Minibinder designs against 50S ribosomal protein L7Ae

The target is the 50S ribosomal protein L7Ae from Spiroplasma.

Target sequence: MGLDLDKILGSLGIISSTGKLIYGSKLFDQIKSQKVKIIFTTSDMGKSQLKKINDKANFYNVKIINNLFDSEKLSKAIGKTNIKSVGVSDENFVKLLLNKIE

Starting binder sequence: MRRPSRRRARRRLRGMLRDPALSRRIRRGIYARVRRLYRAREYEAALRFIDYARDSFGPVPGVNVESPEMRRLARRIRRRLRAAQ

In silico complex, binder last:
Amino acid sequence: MGLDLDKILGSLGIISSTGKLIYGSKLFDQIKSQKVKIIFTTSDMGKSQLKKINDKANFYNVKIINNLFDSEKLSKAIGKTNIKSVGVSDENFVKLLLNKIE
Amino acid sequence: MRRPSRRRARRRLRGMLRDPALSRRIRRGIYARVRRLYRAREYEAALRFIDYARDSFGPVPGVNVESPEMRRLARRIRRRLRAAQ
């Protein structure tokens, strides 16, 4: 696991600025449409919702990374409130993120 | 699975930034985050983010993370950090 959380959060913030960060009501639909390449969830995500998103990620073969940060840190990094999961579809941003994690 | 090399990663980022609109949005996002951290008085976090942005996007001309504006902002942040000691 890559341990530079500031860089991961910073990257998610940049991705959000470009309009290419997926969250909210669109996330599950875009997972089903196979547009999402990687998912991040927060450590304070509820058990039921966490199981649901992990099951979807497994079914659609989407990489999912849990528990790197809580909702407060994620939401602040991307300029939103109460966000507990996000997805990224752009292959170039995905590779940037994976470079910081691996 | 093999890790991408740093050179391969830079080539992919260059391809992304052949789109001037995308490059402009990335630049705006970087600057907005630096300014937000500055307004929140998170000076160390702001300086760390500037360094990260330079490492990740420095080779990409359209993003311009080494601009005189960014240098002035970084100097202001360092000054405020010293004053907050």
């Amino acid at each position: 696991m890559g341990l530079d959380l500031d860089k991961i959060l910073g990257s998610l913030g940049i991705i959000s600025s470009t309009g290419k960060l997926i969250y909210g009501s669109k996330l599950f639909d875009q997972i089903k449409s196979q547009k999402v390449k990687i998912i991040f969830t927060t450590s304070d995500m509820g058990k039921s919702q966490l199981k649901k998103i992990n099951d979807k990620a497994n079914f659609y073969n989407v990489k999912i990374i849990n528990n790197l940060f809580d909702s407060e840190k994620l939401s602040k990094a991307i300029g939103k409130t109460n966000i507990k999961s996000v997805g990224v579809s752009d292959e170039n941003f995905v590779k940037l993120l994976l470079n910081k994690i691996e | 699975m093999r890790r991408p090399s740093r050179r391969r990663a830079r080539r992919r980022l260059r391809g992304m930034l052949r789109d001037p609109a995308l490059s402009r949005r990335i630049r705006r996002g970087i600057y907005a985050r630096v300014r937000r951290l500055y307004r929140a008085r998170e000076y160390e976090a702001a300086l760390r983010f500037i360094d990260y942005a330079r490492d990740s996007f420095g080779p990409v001309p359209g993003v311009n993370v080494e601009s005189p504006e960014m240098r002035r902002l970084a100097r202001r942040i360092r000054r405020r950090l010293r004053a907050a000691q």

Every structure and every effect on binding described here comes from computation, and none has been measured.

1. L13M and S56E together are predicted to be advantageous over the starting binder. In binder helix 1, Met13 rests against target Leu96, where leucine has no lasting contact. In helix 3, Ser56 only grazes target Leu96 and Lys100, whereas the longer, acidic Glu56 lies against the first and forms a salt bridge with the second. Either mutation could account for the gain, and both enter the template, the best design so far, on which each new design is built.

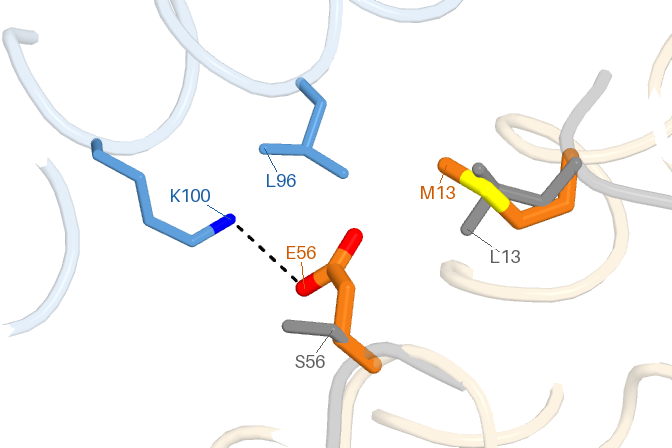
S56E and L13M are shown with target Leu96 and Lys100, with old side chains in gray, new ones in orange and target residues in blue. Throughout, dashed lines are the polar contacts of just the one model drawn; some don't hold up in repeat predictions, and the text doesn't count them.

2. With E42K, F49D and Y52L, predicted affinity falls sharply. In the template, binder Glu42 pairs with target Lys76, Phe49 covers target Gly10 and Ile14, and Tyr52 lies against target Lys7 and Lys100 while hydrogen-bonding to Ser11. The mutant cannot be placed reliably on the target. Charge repulsion at 42, an acid on a nonpolar patch and the loss of two rings are all plausible causes.

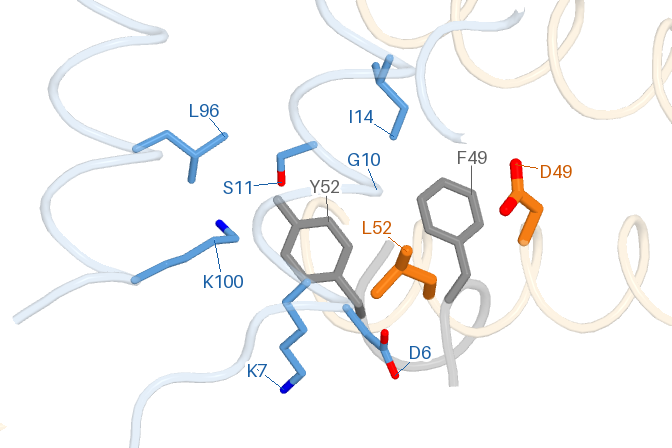
Y52L and F49D are shown with target residues including Lys7, Gly10, Ser11 and Ile14.

3. The design carrying R33H and A45Q outperforms the template in silico. His33, in binder helix 2, keeps the arginine's contacts with target Gly10 and Ala77, including a hydrogen bond to the Ala77 backbone. In helix 3, Gln45 touches and hydrogen-bonds to target Asp6, where alanine has no steady partner. This bond may offset the loss of the salt bridge from binder Glu42 to target Lys76, though neither mutation is tested alone. Both are kept.

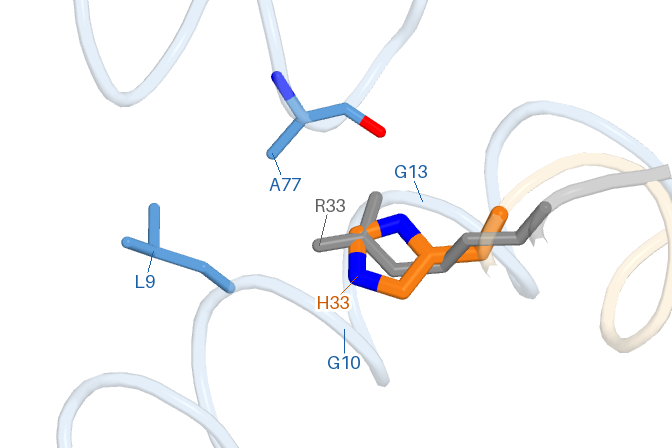
R33H is shown with target Leu9, Gly10, Gly13 and Ala77.

4. L22F, L37R and Y52F have a positive predicted effect. The binder shifts, and position 22 in helix 2 trades target Thr18 for Asn92 and Phe93, a natural partner for a ring. Binder Arg37 hydrogen-bonds to the backbone of target Lys76, which a leucine side chain cannot do. Binder Phe52 gives up the hydrogen bond to target Ser11 and lies across Lys7, Gly10 and Ile14. Binder Arg25 also gains a salt bridge with target Asp90. All three mutations are carried forward, their separate contributions unknown.

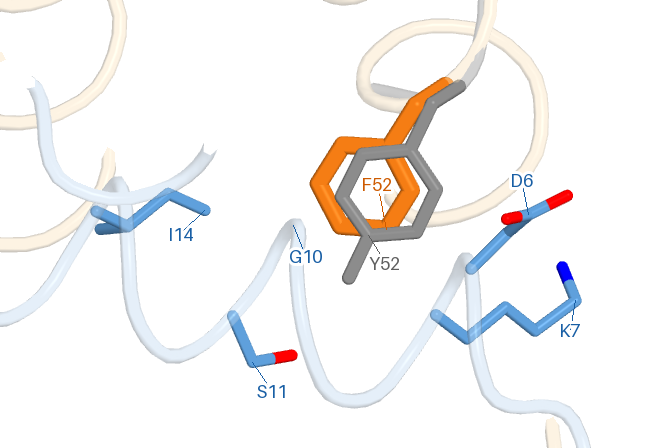
Y52F is shown with target Asp6, Lys7, Gly10, Ser11 and Ile14, with the old binder laid onto the new pose.

5. F49Y is predicted to be severely damaging. The ring in binder helix 3 still covers target Gly10 and Ile14, and the tyrosine even adds a hydrogen bond to the Gly10 backbone, but binder Asp55 loses its salt bridge with target Lys7. Burying a hydroxyl here may be costly, although the contacts alone do not explain so large a drop.

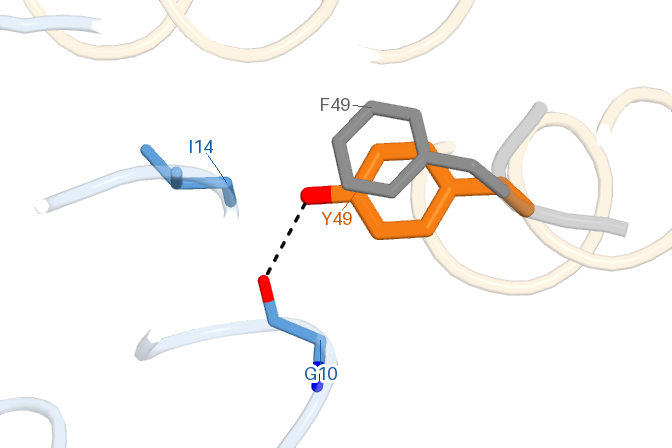
F49Y is shown with target Gly10 and Ile14.

6. The D19S and E56Q design underperforms in silico. Asp19, in a binder loop, only brushes target Asn92, and serine finds no lasting partner. Binder Glu56 now bridges to both target Lys7 and Lys100; glutamine stays against Lys7 and hydrogen-bonds to Lys100 but forms neither salt bridge. The missing charge at 56 is the likelier cause, and the template stands.

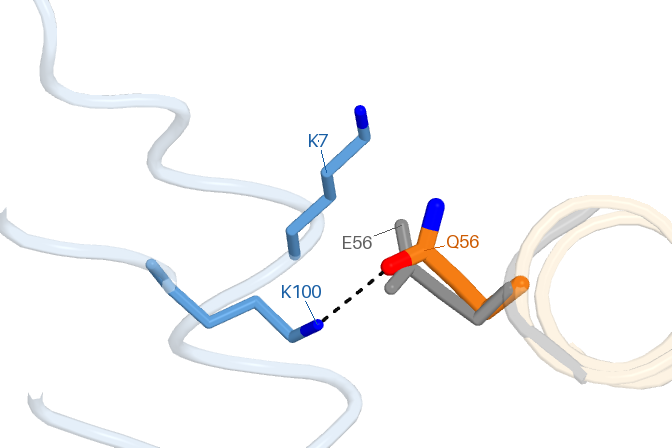
E56Q is shown with target Lys7 and Lys100.

7. E56P has a strongly negative predicted effect. Proline loses the salt bridges to target Lys7 and Lys100, the binder moves, and its Phe52 leaves target Gly10 and Ile14. Lacking a backbone amide hydrogen, proline probably disturbs helix 3 as well as removing the charge.

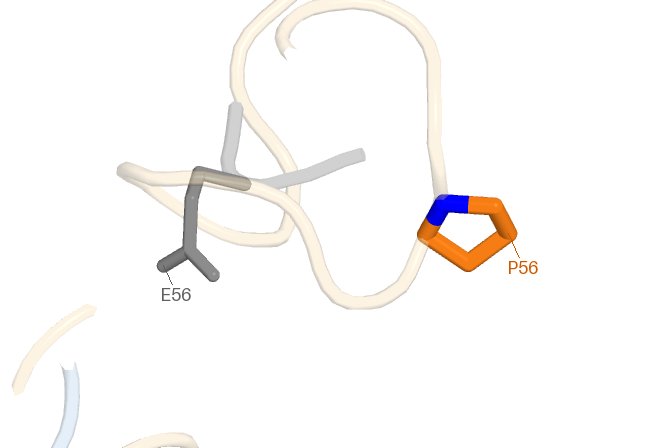
E56P is shown with the old binder laid onto the new pose and no target residue near enough to draw.

8. D55N is predicted to be tolerated, with essentially no change. Asp55 in binder helix 3 forms a salt bridge with target Lys7, while asparagine makes no steady contact. That bridge seems dispensable, perhaps because binder Glu56 pairs with the same lysine. The template keeps Asp55.

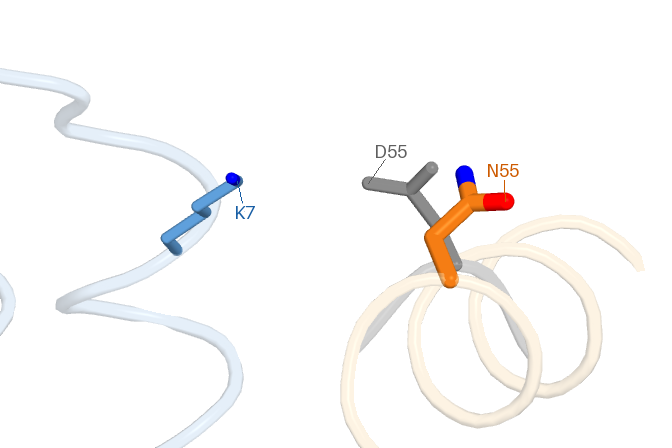
D55N is shown with target Lys7.

9. A9F, R36L and F52H are predicted to be harmful together. In binder helix 1, Phe9 leans on target Leu98 and Asn99 in place of a backbone hydrogen bond to Asn99. Binder Leu36 only skims target Gly79, on which the arginine rests. Binder His52 leaves target Lys7, Gly10 and Ile14 for Asp6, suggesting that a smaller, polar ring covers this patch poorly. None of the three is kept.

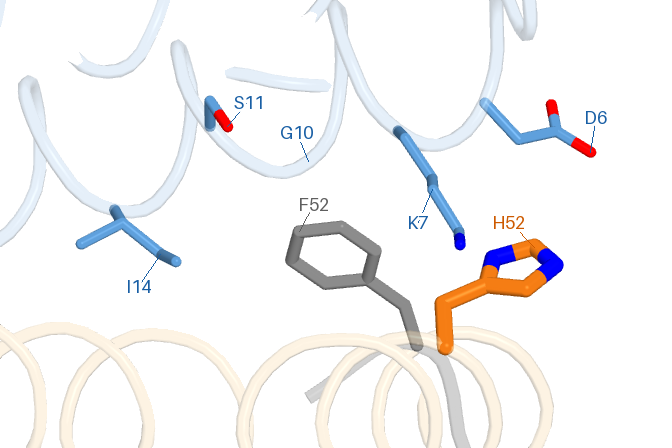
F52H is shown with target Asp6, Lys7, Gly10, Ser11 and Ile14.

10. With I26V, predicted affinity rises. Ile26 in binder helix 2 sits against target Phe93, while the shorter valine only brushes Phe93 and Ile14. Binder Phe22 now also reaches target Leu96, so the smaller side chain may let its neighbor settle closer. Val26 joins the template.

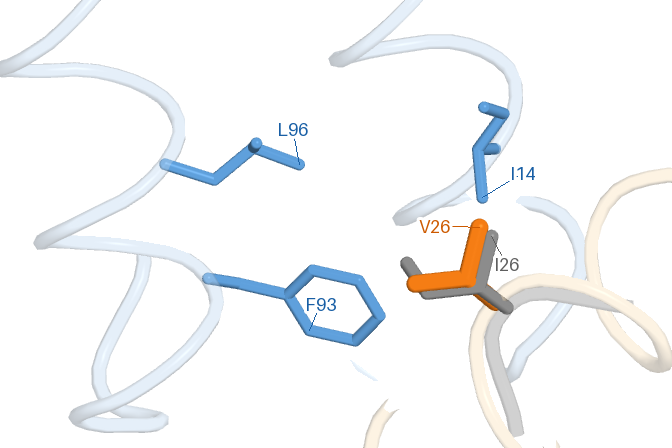
I26V is shown with target Ile14, Phe93 and Leu96.

11. The A9V and H33M design underperforms by a wide margin in silico. Binder Val9 loses the backbone hydrogen bond that alanine makes to target Asn99. In the current template, binder His33 hydrogen-bonds to target Ser17 and the Gly13 backbone; methionine touches both residues but bonds to neither. Binder Arg25 also parts from target Asp90. The lost polar contacts probably contribute, but the blame cannot be divided between the mutations.

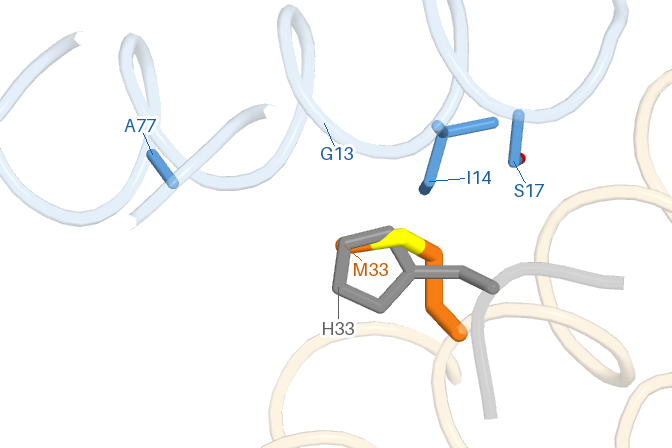
H33M is shown with target Gly13, Ile14, Ser17 and Ala77.

12. E56P, made this time on the Val26 template, is again predicted to be highly damaging. The salt bridges to target Lys7 and Lys100 disappear, and in helix 1 binder Met16 loses target Leu96 and Asn99. As in design 7, the disturbance extends well beyond the mutated site.

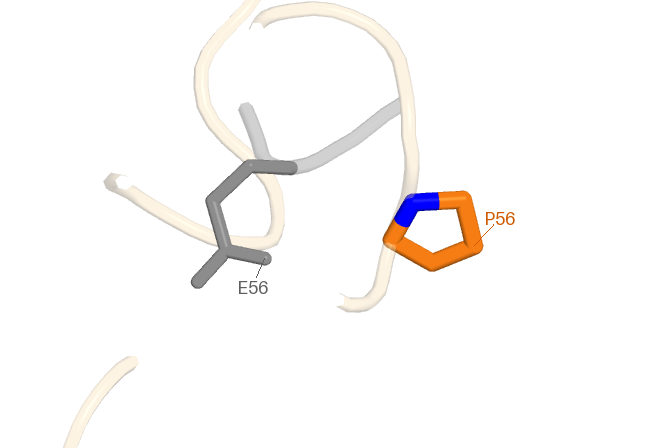
E56P is shown with the old binder overlaid on the new pose, with no target residue close enough to appear.

13. A32N has a negative predicted effect. Ala32 in binder helix 2 lightly touches target Ser17, and asparagine hydrogen-bonds to that residue's backbone. However, binder His33 loses its own bond to Ser17, and binder Phe22 loses target Leu96. The new bond appears to cost more than it brings.

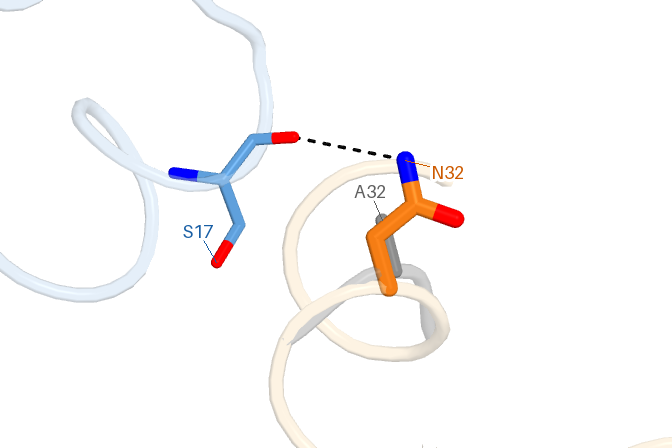
A32N is shown with target Ser17.

14. With R25K and F52I, predicted affinity falls steeply. Lys25 in binder helix 2 keeps the arginine's contact with target Phe93 and its salt bridge with Asp90, while exchanging Lys20 for Thr18. Binder Ile52 touches target Asp6 and Lys7 but abandons Gly10 and Ile14, and binder Glu56 loses its bridge to Lys7. The missing ring is the stronger suspect, though it is not tested alone.

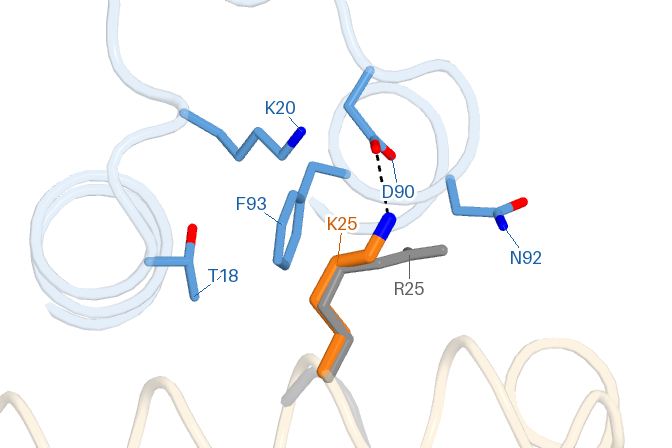
R25K is shown with target Thr18, Lys20, Asp90, Asn92 and Phe93.

15. G29P is predicted to be very harmful. Binder Gly29 lies within grazing distance of target Ile14, Ser17 and Thr18, and with proline there the complex has no dependable arrangement. Proline may kink helix 2 or crowd this close approach.

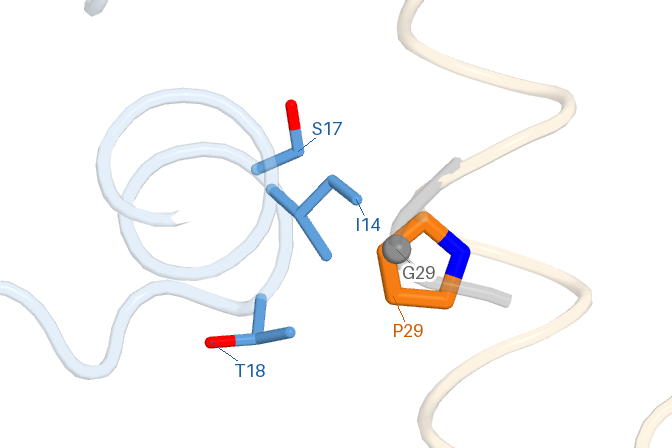
G29P is shown with target Ile14, Ser17 and Thr18.

16. R12L and M13S are predicted to be damaging. Binder Arg12 lies against target Asn99 and hydrogen-bonds to it, while leucine does neither. Binder Ser13 gives up methionine's contact with target Leu96 and scarcely reaches Asn99. Binder Ala9 and Met16 lose contacts too, suggesting that helix 1 loosens as a whole.

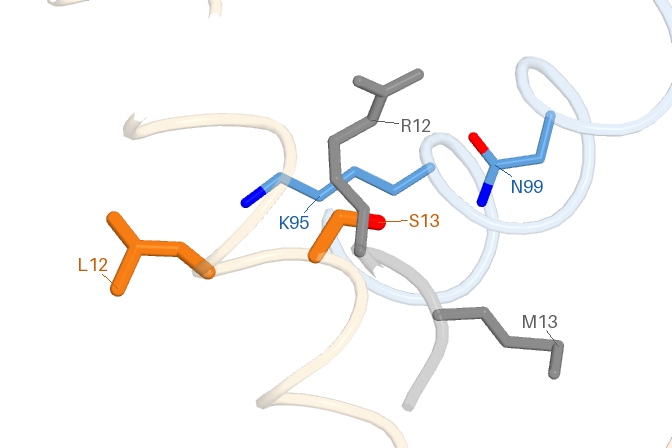
R12L and M13S are shown with target Lys95 and Asn99, with the old binder laid onto the new pose.

17. R25E is predicted to be helpful. Like the arginine, binder Glu25 lies against target Lys20 and Phe93, but its salt bridge is with Lys20 instead of Asp90. The target offers both charges here, and pairing with the lysine apparently outweighs repulsion from the nearby aspartate. Glu25 is kept.

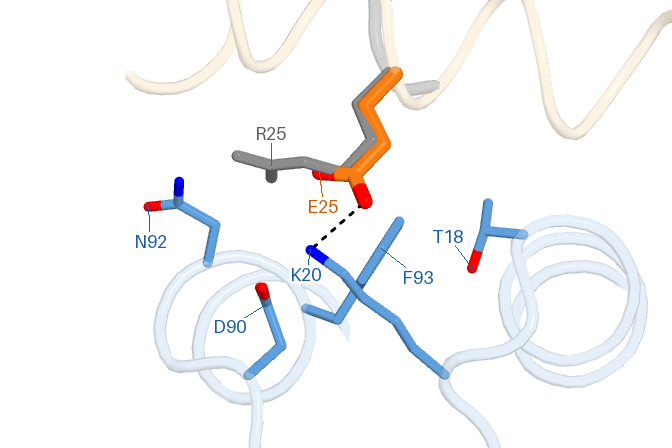
R25E is shown with target Thr18, Lys20, Asp90, Asn92 and Phe93.

Design 17 is the best overall, combining L13M, L22F, R25E, I26V, R33H, L37R, A45Q, Y52F and S56E. It far outperforms the starting binder in silico, and its interface is modelled with confidence.

Final binder sequence: MRRPSRRRARRRMRGMLRDPAFSREVRRGIYAHVRRRYRAREYEQALRFIDFARDEFGPVPGVNVESPEMRRLARRIRRRLRAAQ

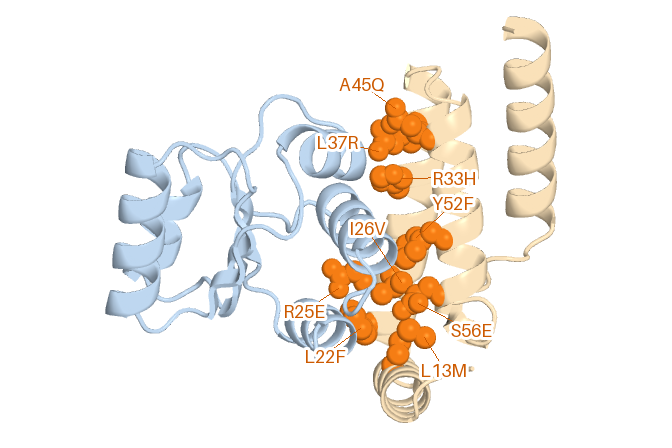
The whole final complex is shown with the target in pale blue, the binder in pale orange and side chains that differ from the start as orange spheres.

The predictions favor nonpolar cover for two patches on the target. Around target Gly10 and Ile14, this comes from binder Phe49 and Phe52, supported by Ile30 and Phe57. Around target Phe93 and Leu96, it comes from binder Met13, Met16 and Phe22, with valine preferred to isoleucine at 26.

Around these patches, the predictions favor glutamate at binder position 56 for target Lys7 and Lys100, and at 25 for target Lys20. They also favor hydrogen bonds from binder His33 to target Gly13 and Ser17, from binder Arg37 to the backbone of target Lys76 and Ala77, and from binder Ala9 and Arg12 to target Asn99. Many of these preferences rest on combined mutations. The clearest things to avoid, each tested alone, are proline at binder positions 29 and 56, tyrosine at 49 and asparagine at 32. Every design with leucine, histidine or isoleucine at 52 also fares worse in silico, though always alongside other mutations.